Student: The target is the B box-type domain-containing protein from Dreissena polymorpha.

Target sequence: MGSAAVMVDMKDMDVCEEHGKAIQFYCEDHTKLCCSTCTFTHRKCDNVDEIKSISFKNEPEFQAIKHALIKMESEAASMIADCEKSRGELNESIANISDEGDKIKDSIVELFEEAQQKMFTEINQFKAEVSMQLDKKLTAVTKIKEQKNQILPMYSAILQHGTPEQKYIFCKKT

Starting minibinder: SAYIDAVLEEIRDLFDELVNVVRDRLNDIRILIGDNASQEEIQKATRRLFREMRQVFRRIGRAIAKL

Structure prediction before any mutation:
């Protein structure tokens, strides 16, 4: 059972803009929709037909348009999915570059800290070695001073009270 | 990468050179003190130590800039 035709609001699409009358004709010579007054203007055209006499077979044309729109939507969805995949791959690559940069920084810091510790060890060894060296010199100078302090009274006593033999012996032994 | 590894090895070698400079120049100063060298000679050796350290630090900075 066929359904009744649905009344469609054409919103003045079925009205001639020039004359305000209902469009009832089509001029193929000018590809123009015409009202009855337009037919006077087109009176010399050979191919003006009344629209009621023209079978409209628009279903293949509308189906072709619908199919093209569905195809375009499918292609757009595929392009969006490809863009989202590419964005994900880029973000992962950026994260990997940042991780490699951190590893390089950590390696350089570790090398610096190792060298710093070795330099502190060298400085501490230098301090200990110089301290020992100065202590040895101080001890030696102190010992020499003590030896001189013991000898001077003996010189004084020999010069004041010594016999010639004692003076000679002392001079030979020093 | 092989480039990054080579630069990191260069940086390692430069830090080793820095430690060697410190050890060798401190040993020079220790010998000068033991030989009763003048304070002017000890100060000159100390300035040499810091100058050589600065030179190695500049080379390390250039090596890091290659990264």
């Amino acid at each position: 059972m066929g359904s009744a035709a649905v009344m469609v609001d054409m919103k003045d699409m079925d009205v001639c803009e020039e004359h305000g009358k209902a469009i009832q004709f089509y001029c193929e010579d000018h590809t123009k929709l015409c009202c009855s007054t337009c037919t006077f203007t087109h009176r010399k055209c050979d191919n003006v037909d009344e629209i009621k006499s023209i079978s409209f077979k628009n279903e293949p044309e509308f189906q072709a348009i619908k199919h093209a729109l569905i195809k375009m939507e499918s292609e757009a969805a595929s392009m969006i999915a490809d863009c989202e995949k590419s964005r994900g791959e880029l973000n992962e690559s950026i994260a990997n570059i940042s991780d490699e940069g951190d590893k390089i920084k950590d390696s350089i810091v570790e090398l610096f800290e190792e060298a710093q510790q070795k330099m502190f060890t060298e400085i501490n060894q230098f301090k200990a070695e110089v301290s020992m060296q100065l202590d040895k010199k101080l001890t030696a100078v102190t010992k020499i001073k003590e030896q001189k302090n013991q000898i001077l009274p003996m010189y004084s006593a020999i010069l004041q009270h010594g016999t010639p033999e004692q003076k000679y012996i002392f001079c030979k032994k020093t | 990468s092989a480039y990054i590894d080579a630069v990191l090895e260069e940086i390692r070698d430069l830090f080793d050179e820095l430690v060697n400079v410190v050890r060798d120049r401190l040993n020079d100063i220790r010998i000068l003190i033991g030989d009763n060298a003048s304070q002017e000679e000890i100060q000159k050796a100390t300035r040499r130590l810091f100058r050589e350290m600065r030179q190695v630090f500049r080379r390390i900075g250039r090596a890091i800039a290659k990264l």

Tutor: Every structure and outcome here is a computed prediction, with no measured affinity behind it.

Student: What does T46W do, on the binder's second helix?

Tutor: The predicted effect is neutral. T46 has no consistent contact with the target, while the much larger tryptophan reaches target F126. That added contact brings no evident benefit, so the starting design remains the reference.

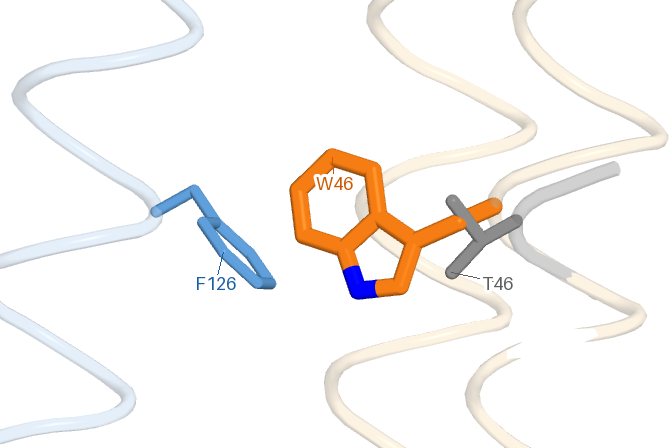
T46W beside target F126, with the old side chain gray, the new one orange and target residues blue. Only one of the repeated predictions is pictured each time, with dashes for its possible hydrogen bonds; the discussion ignores those that don't recur across predictions.

Student: And R23K, on the first helix?

Tutor: It makes essentially no predicted difference. R23 lies against target E122 and forms a salt bridge with it. Lysine keeps the contact without the bridge, suggesting that this particular bridge contributes little. The reference is unchanged.

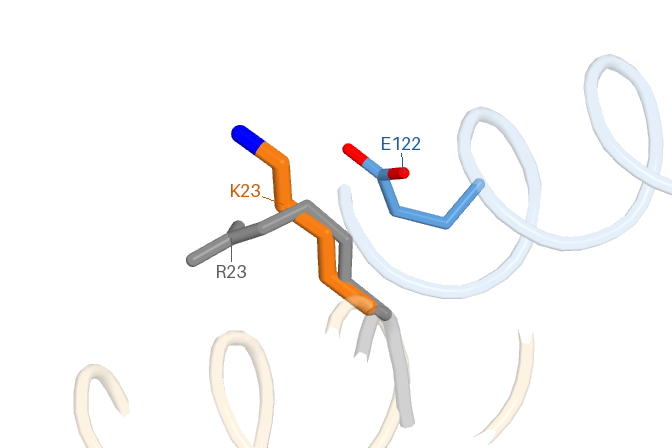
R23K with target E122.

Student: What about G34D, at the end of the first helix?

Tutor: Its predicted effect is positive. G34 makes a backbone hydrogen bond to target Q133, whereas D34 makes one to target K137. Elsewhere, binder L8 gains contact with target I108, and binder F50 with target M79. A negative charge near that lysine may help the helix settle, although no salt bridge appears. This variant becomes the reference.

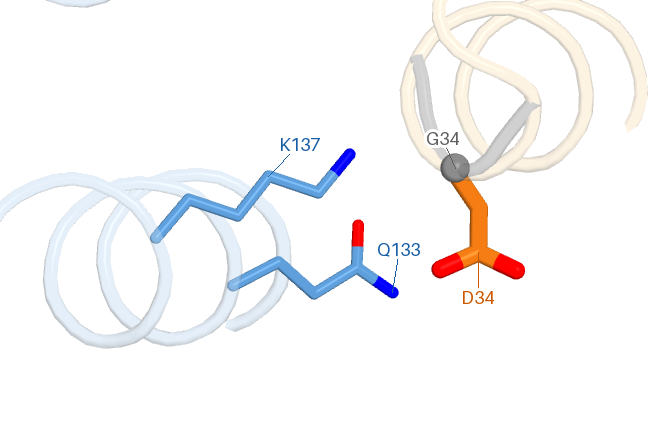
G34D with target Q133 and K137, the old binder overlaid on the new pose.

Student: How does T46W fare with D34 in place?

Tutor: Here the predicted effect is strongly negative. In this reference, T46 grazes target E75 and M79. Tryptophan again reaches target F126, but the binder moves: its L8 and I11 leave target I108, and its R23 loses the bridge to target E122. Bulk tolerated earlier may not suit this arrangement, and T46 stays.

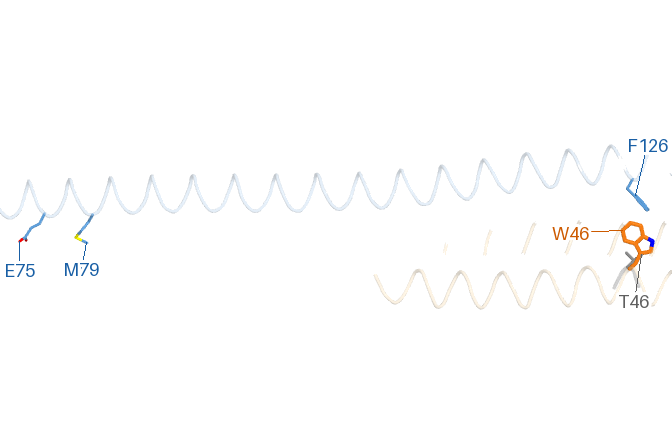
T46W with target E75, M79 and F126.

Student: What happens with F57I, on the second helix?

Tutor: The prediction is sharply negative. F57 rests against target S86 and F112, and isoleucine maintains neither contact. It is still hydrophobic, but probably lacks the ring's reach and broad face. F57 is kept.

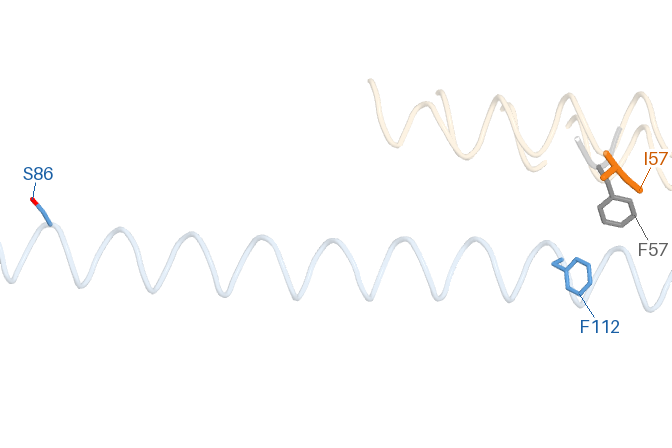
F57I with target S86 and F112.

Student: And F15L, on the first helix?

Tutor: That has a large negative predicted effect. Leucine touches target L111, F112 and A115, just as phenylalanine does. However, binder I11 and I64 lose target I108, with I64 now meeting target F112. The ring may fill this hydrophobic patch in a way that keeps neighboring side chains seated. The reference retains F15.

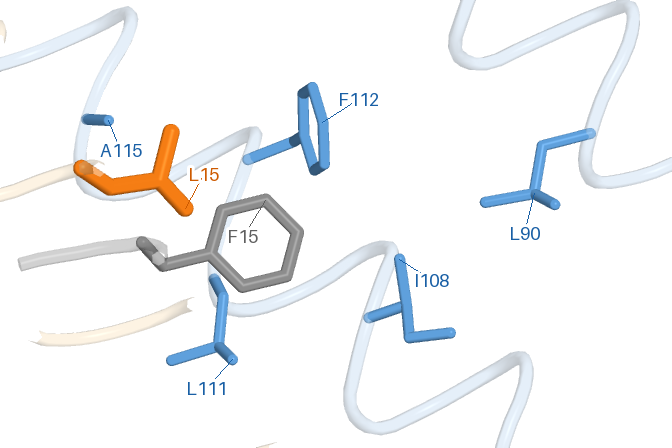
F15L with target L90, I108, L111, F112 and A115.

Student: What does T46N give?

Tutor: A strongly negative predicted effect. Asparagine loses threonine's light touch on target E75 and M79. As with tryptophan on this reference, binder L8 and I11 leave target I108 and the R23 bridge to target E122 breaks; L8 meets target S107 instead. Since a modest polar residue does this too, bulk alone cannot explain the sensitivity. T46 remains.

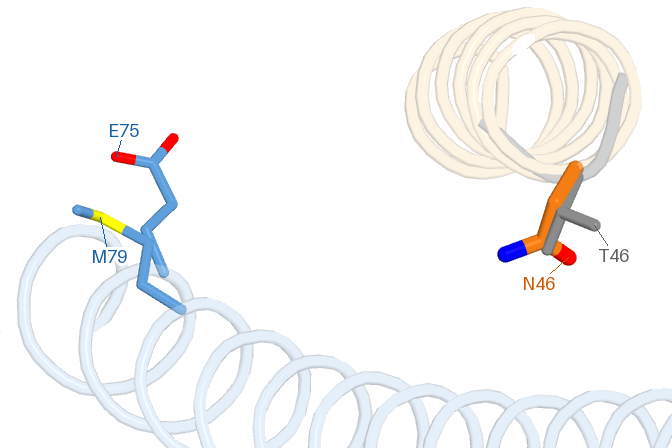
T46N with target E75 and M79.

Student: How about V19Y, on the first helix?

Tutor: The effect is predicted to be very negative. V19 sits against target A115 and K118, but with tyrosine the binder cannot be placed reliably, so its new contacts are unknown. A valine facing an alanine suggests closely spaced helices with little room for a ring. Valine stays.

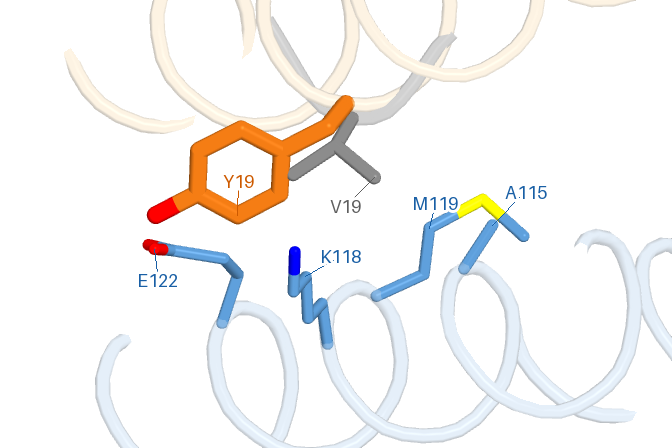
V19Y overlaid on the reference pose, with target A115, K118, M119 and E122.

Student: And R30K, further along that helix?

Tutor: Negative, according to the prediction. R30 lies against target F126 and E129 and forms a salt bridge with E129. Lysine keeps the bridge and F126, but its other nonpolar contact moves to target V130. Binder L8 gains target S107, while binder I64 loses target I108. Charge alone seems insufficient, and arginine's broad, flat tip may fit better. R30 is retained.

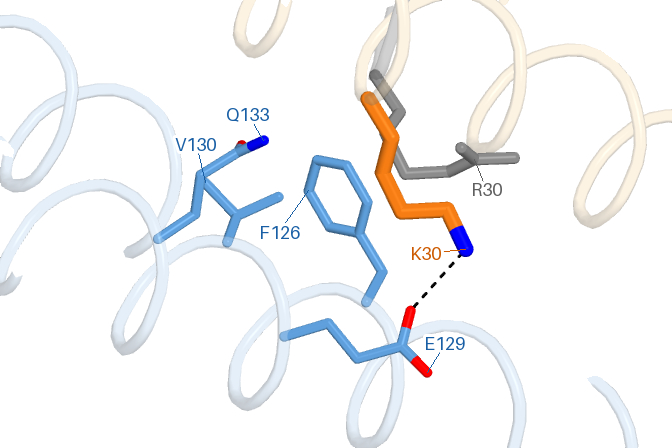
R30K with target F126, E129, V130 and Q133.

Student: What comes of D34L?

Tutor: The predicted effect is heavily negative. Leucine leans on target Q133 in place of aspartate's backbone bond to target K137, and the binder repositions. Its I33 also loses a backbone bond to K137, its R30 no longer nestles against target E129, and its F50 leaves target M79. A hydrophobic side chain appears ill-suited to this polar spot, so D34 stays.

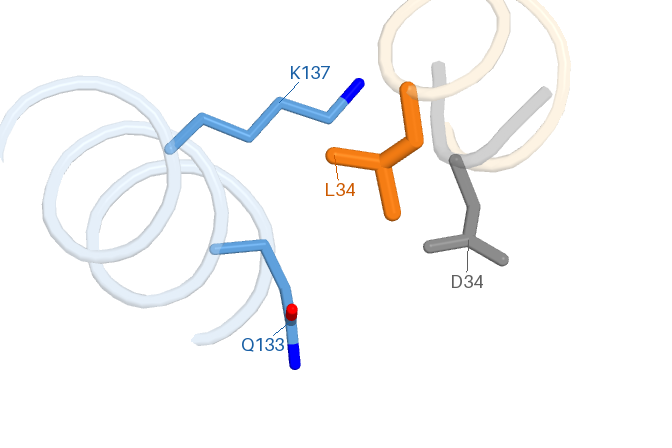
D34L with target Q133 and K137.

Student: What about V19M?

Tutor: Its predicted effect is strongly negative. Valine's fit against target A115 and K118 gives way to a complex too uncertain to interpret. Methionine is flexible, yet it fares as tyrosine does, which supports the inference that space is tight. V19 is kept.

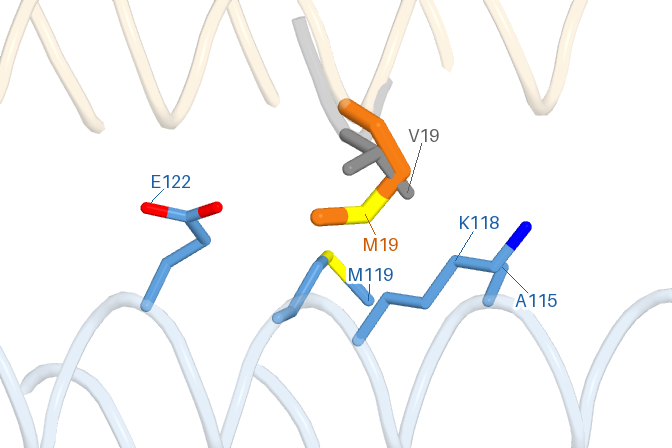
V19M overlaid on the reference pose, with target A115, K118, M119 and E122.

Student: And D34S?

Tutor: The prediction turns steeply negative. Serine's backbone bonds to target Q133, as glycine's did, instead of to target K137. Being small and polar is apparently not enough. Aspartate's charge may matter, though this exchange of partners hardly explains so large a drop. The reference holds.

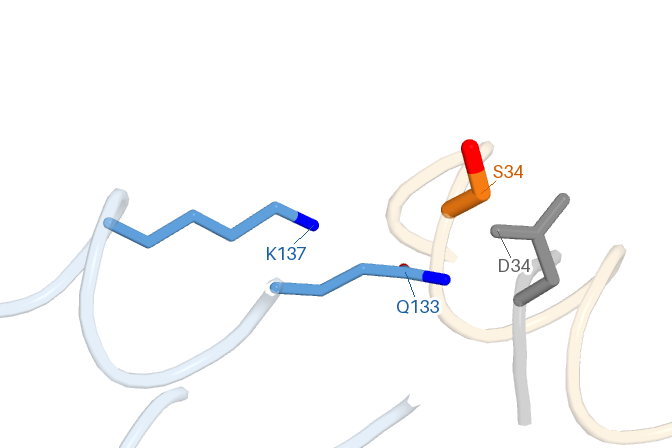
D34S with target Q133 and K137.

Student: How does R30Q compare?

Tutor: It has a large negative predicted effect. No trustworthy arrangement emerges to compare with arginine's hold on target F126 and E129. Glutamine is shorter and cannot form a salt bridge. Since lysine does less harm, both positive charge and arginine's shape probably count. R30 stays.

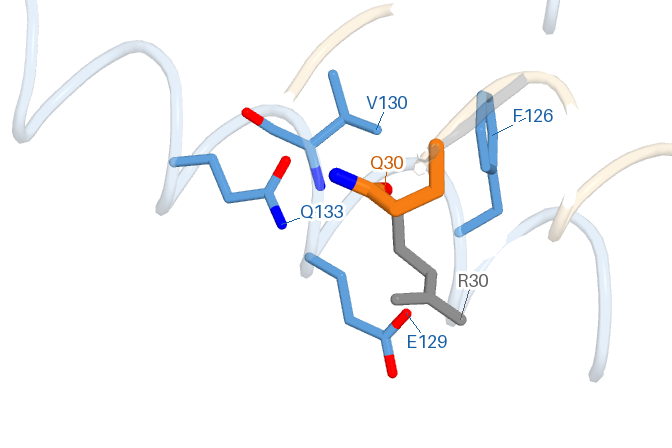
R30Q overlaid on the reference pose, with target F126, E129, V130 and Q133.

Student: What does D34F do?

Tutor: The predicted effect is decidedly negative, and by a wide margin. Like leucine, phenylalanine rests on target Q133 without the backbone bond to target K137. Binder F50 trades target M79 for M72, binder F57 gains target D82, and binder I64 loses target I108. Aspartate, which is kept, is the only residue tried here that bonds to K137, a plausible source of its advantage.

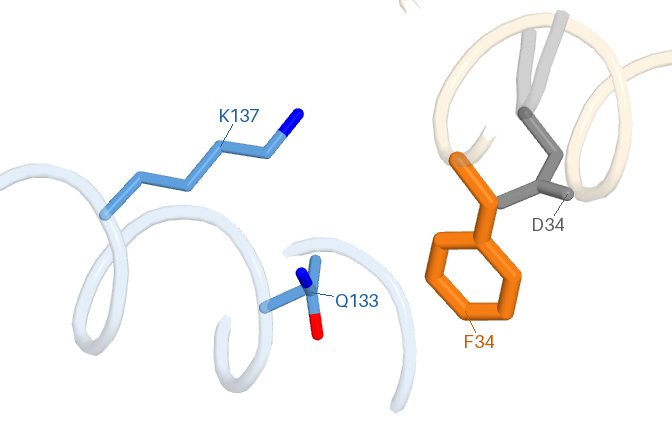
D34F with target Q133 and K137.

Student: And F50I, on the second helix?

Tutor: Strongly negative in the prediction. F50 covers target M79 and D82, whereas the isoleucine variant has no dependable placement. Aromatic rings pair well with methionine, and a shorter, branched side chain may leave a gap. F50 remains.

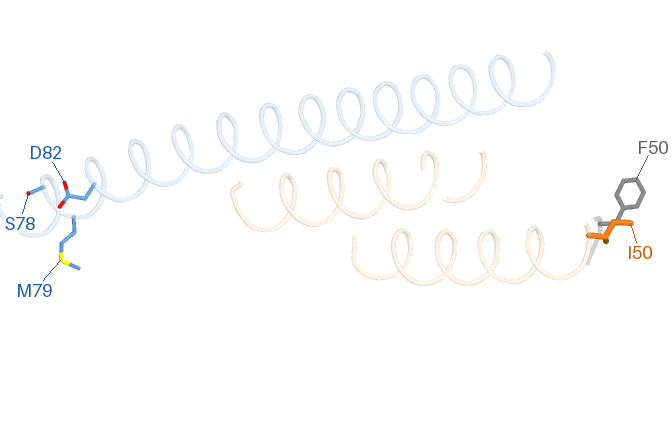
F50I with target S78, M79 and D82.

Student: What about L67I, at the binder's C-terminus?

Tutor: The predicted effect is negligible. L67 only brushes target I97, I104 and I108, while isoleucine settles against I104. This position outside the helix seems to accept either hydrophobic shape, and the reference keeps leucine.

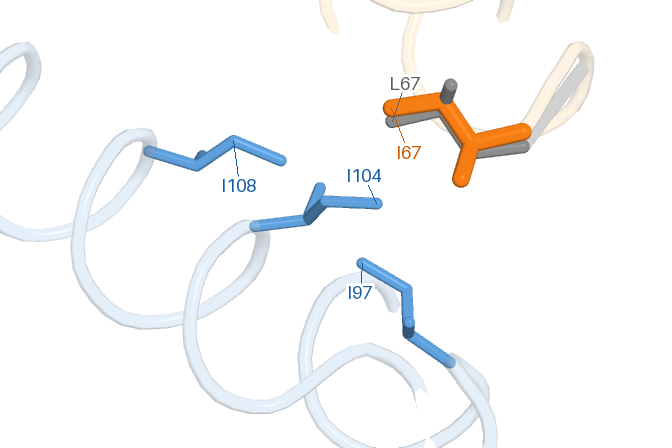
L67I with target I97, I104 and I108.

Student: How does F57S turn out?

Tutor: The predicted effect is severely negative. Serine gives up the ring's contacts with target S86 and F112, and the binder sits differently. Its L8 and I11 lose target I108, and its L26 loses target E122. Together with isoleucine, this suggests that a large ring is needed to span the gap. F57 stays.

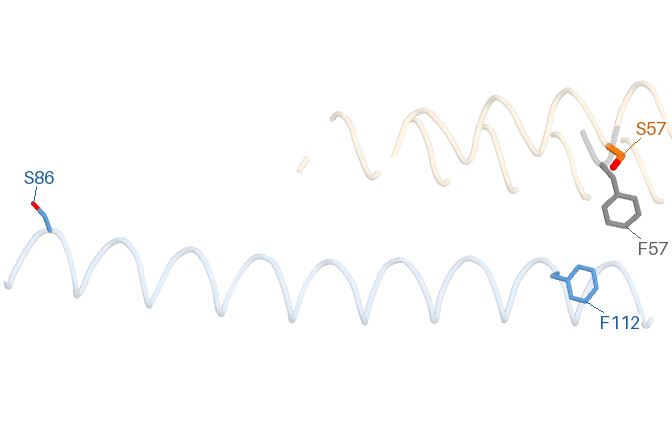
F57S with target S86 and F112.

Student: And L18R, on the first helix?

Tutor: Its predicted effect is strongly positive. Arginine touches target M119 as leucine does, presumably using its hydrocarbon stem. Binder V19 gains M119 too, binder D34 hydrogen-bonds to target Q133, and binder F57 reaches target E89, although binder R30 loses its nonpolar contact with target E129. The added charge might suit nearby acidic residues, but R18 shows no salt bridge, so the contacts only partly explain the gain. This variant becomes the reference.

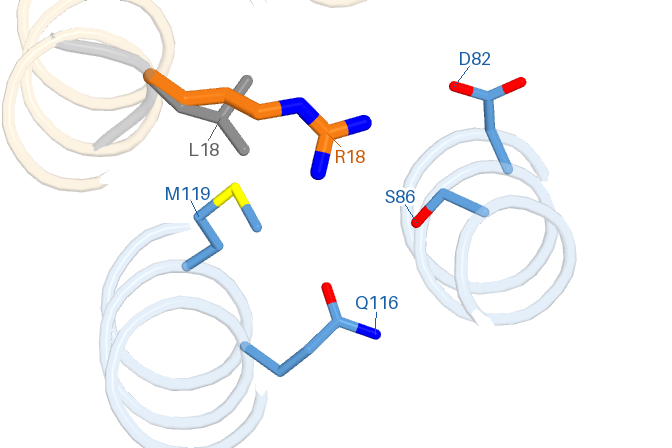
L18R with target D82, S86, Q116 and M119.

Student: Which design is best overall?

Tutor: The one carrying L18R/G34D, whose predicted interface is confident and whose predicted effect relative to the start is strongly positive.

Final sequence: SAYIDAVLEEIRDLFDERVNVVRDRLNDIRILIDDNASQEEIQKATRRLFREMRQVFRRIGRAIAKL

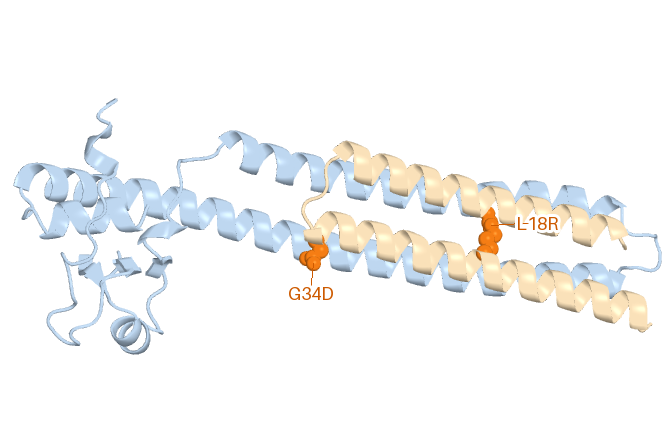
The final complex, with the target pale blue, the binder pale orange and the side chains that differ from the start as orange spheres.

Student: So what does this target want from a binder?

Tutor: The predictions favor a long, mostly hydrophobic face laid along the target's helices. Binder F15 belongs against target L111, F112 and A115, binder F50 against target M79 and D82, and binder F57 against target S86 and F112. All three favor the aromatic ring over the smaller replacements tried. Binder L8, I11 and I64 gather around target I108, and L26 and I29 cover target F126, though none of these is varied directly.

Position 19 favors compact valine opposite target A115. Charge helps at particular binder sites: arginine at 18 beside target M119, arginine at 30 pairing with target E129, and aspartate at 34 near target Q133 and K137. Lysine at 23 and isoleucine at 67 appear tolerated.

The predictions argue against enlarging V19, shrinking those phenylalanines, replacing R30 even with lysine, putting serine or a hydrophobic residue at 34, and exchanging T46 for tryptophan or asparagine once D34 is present.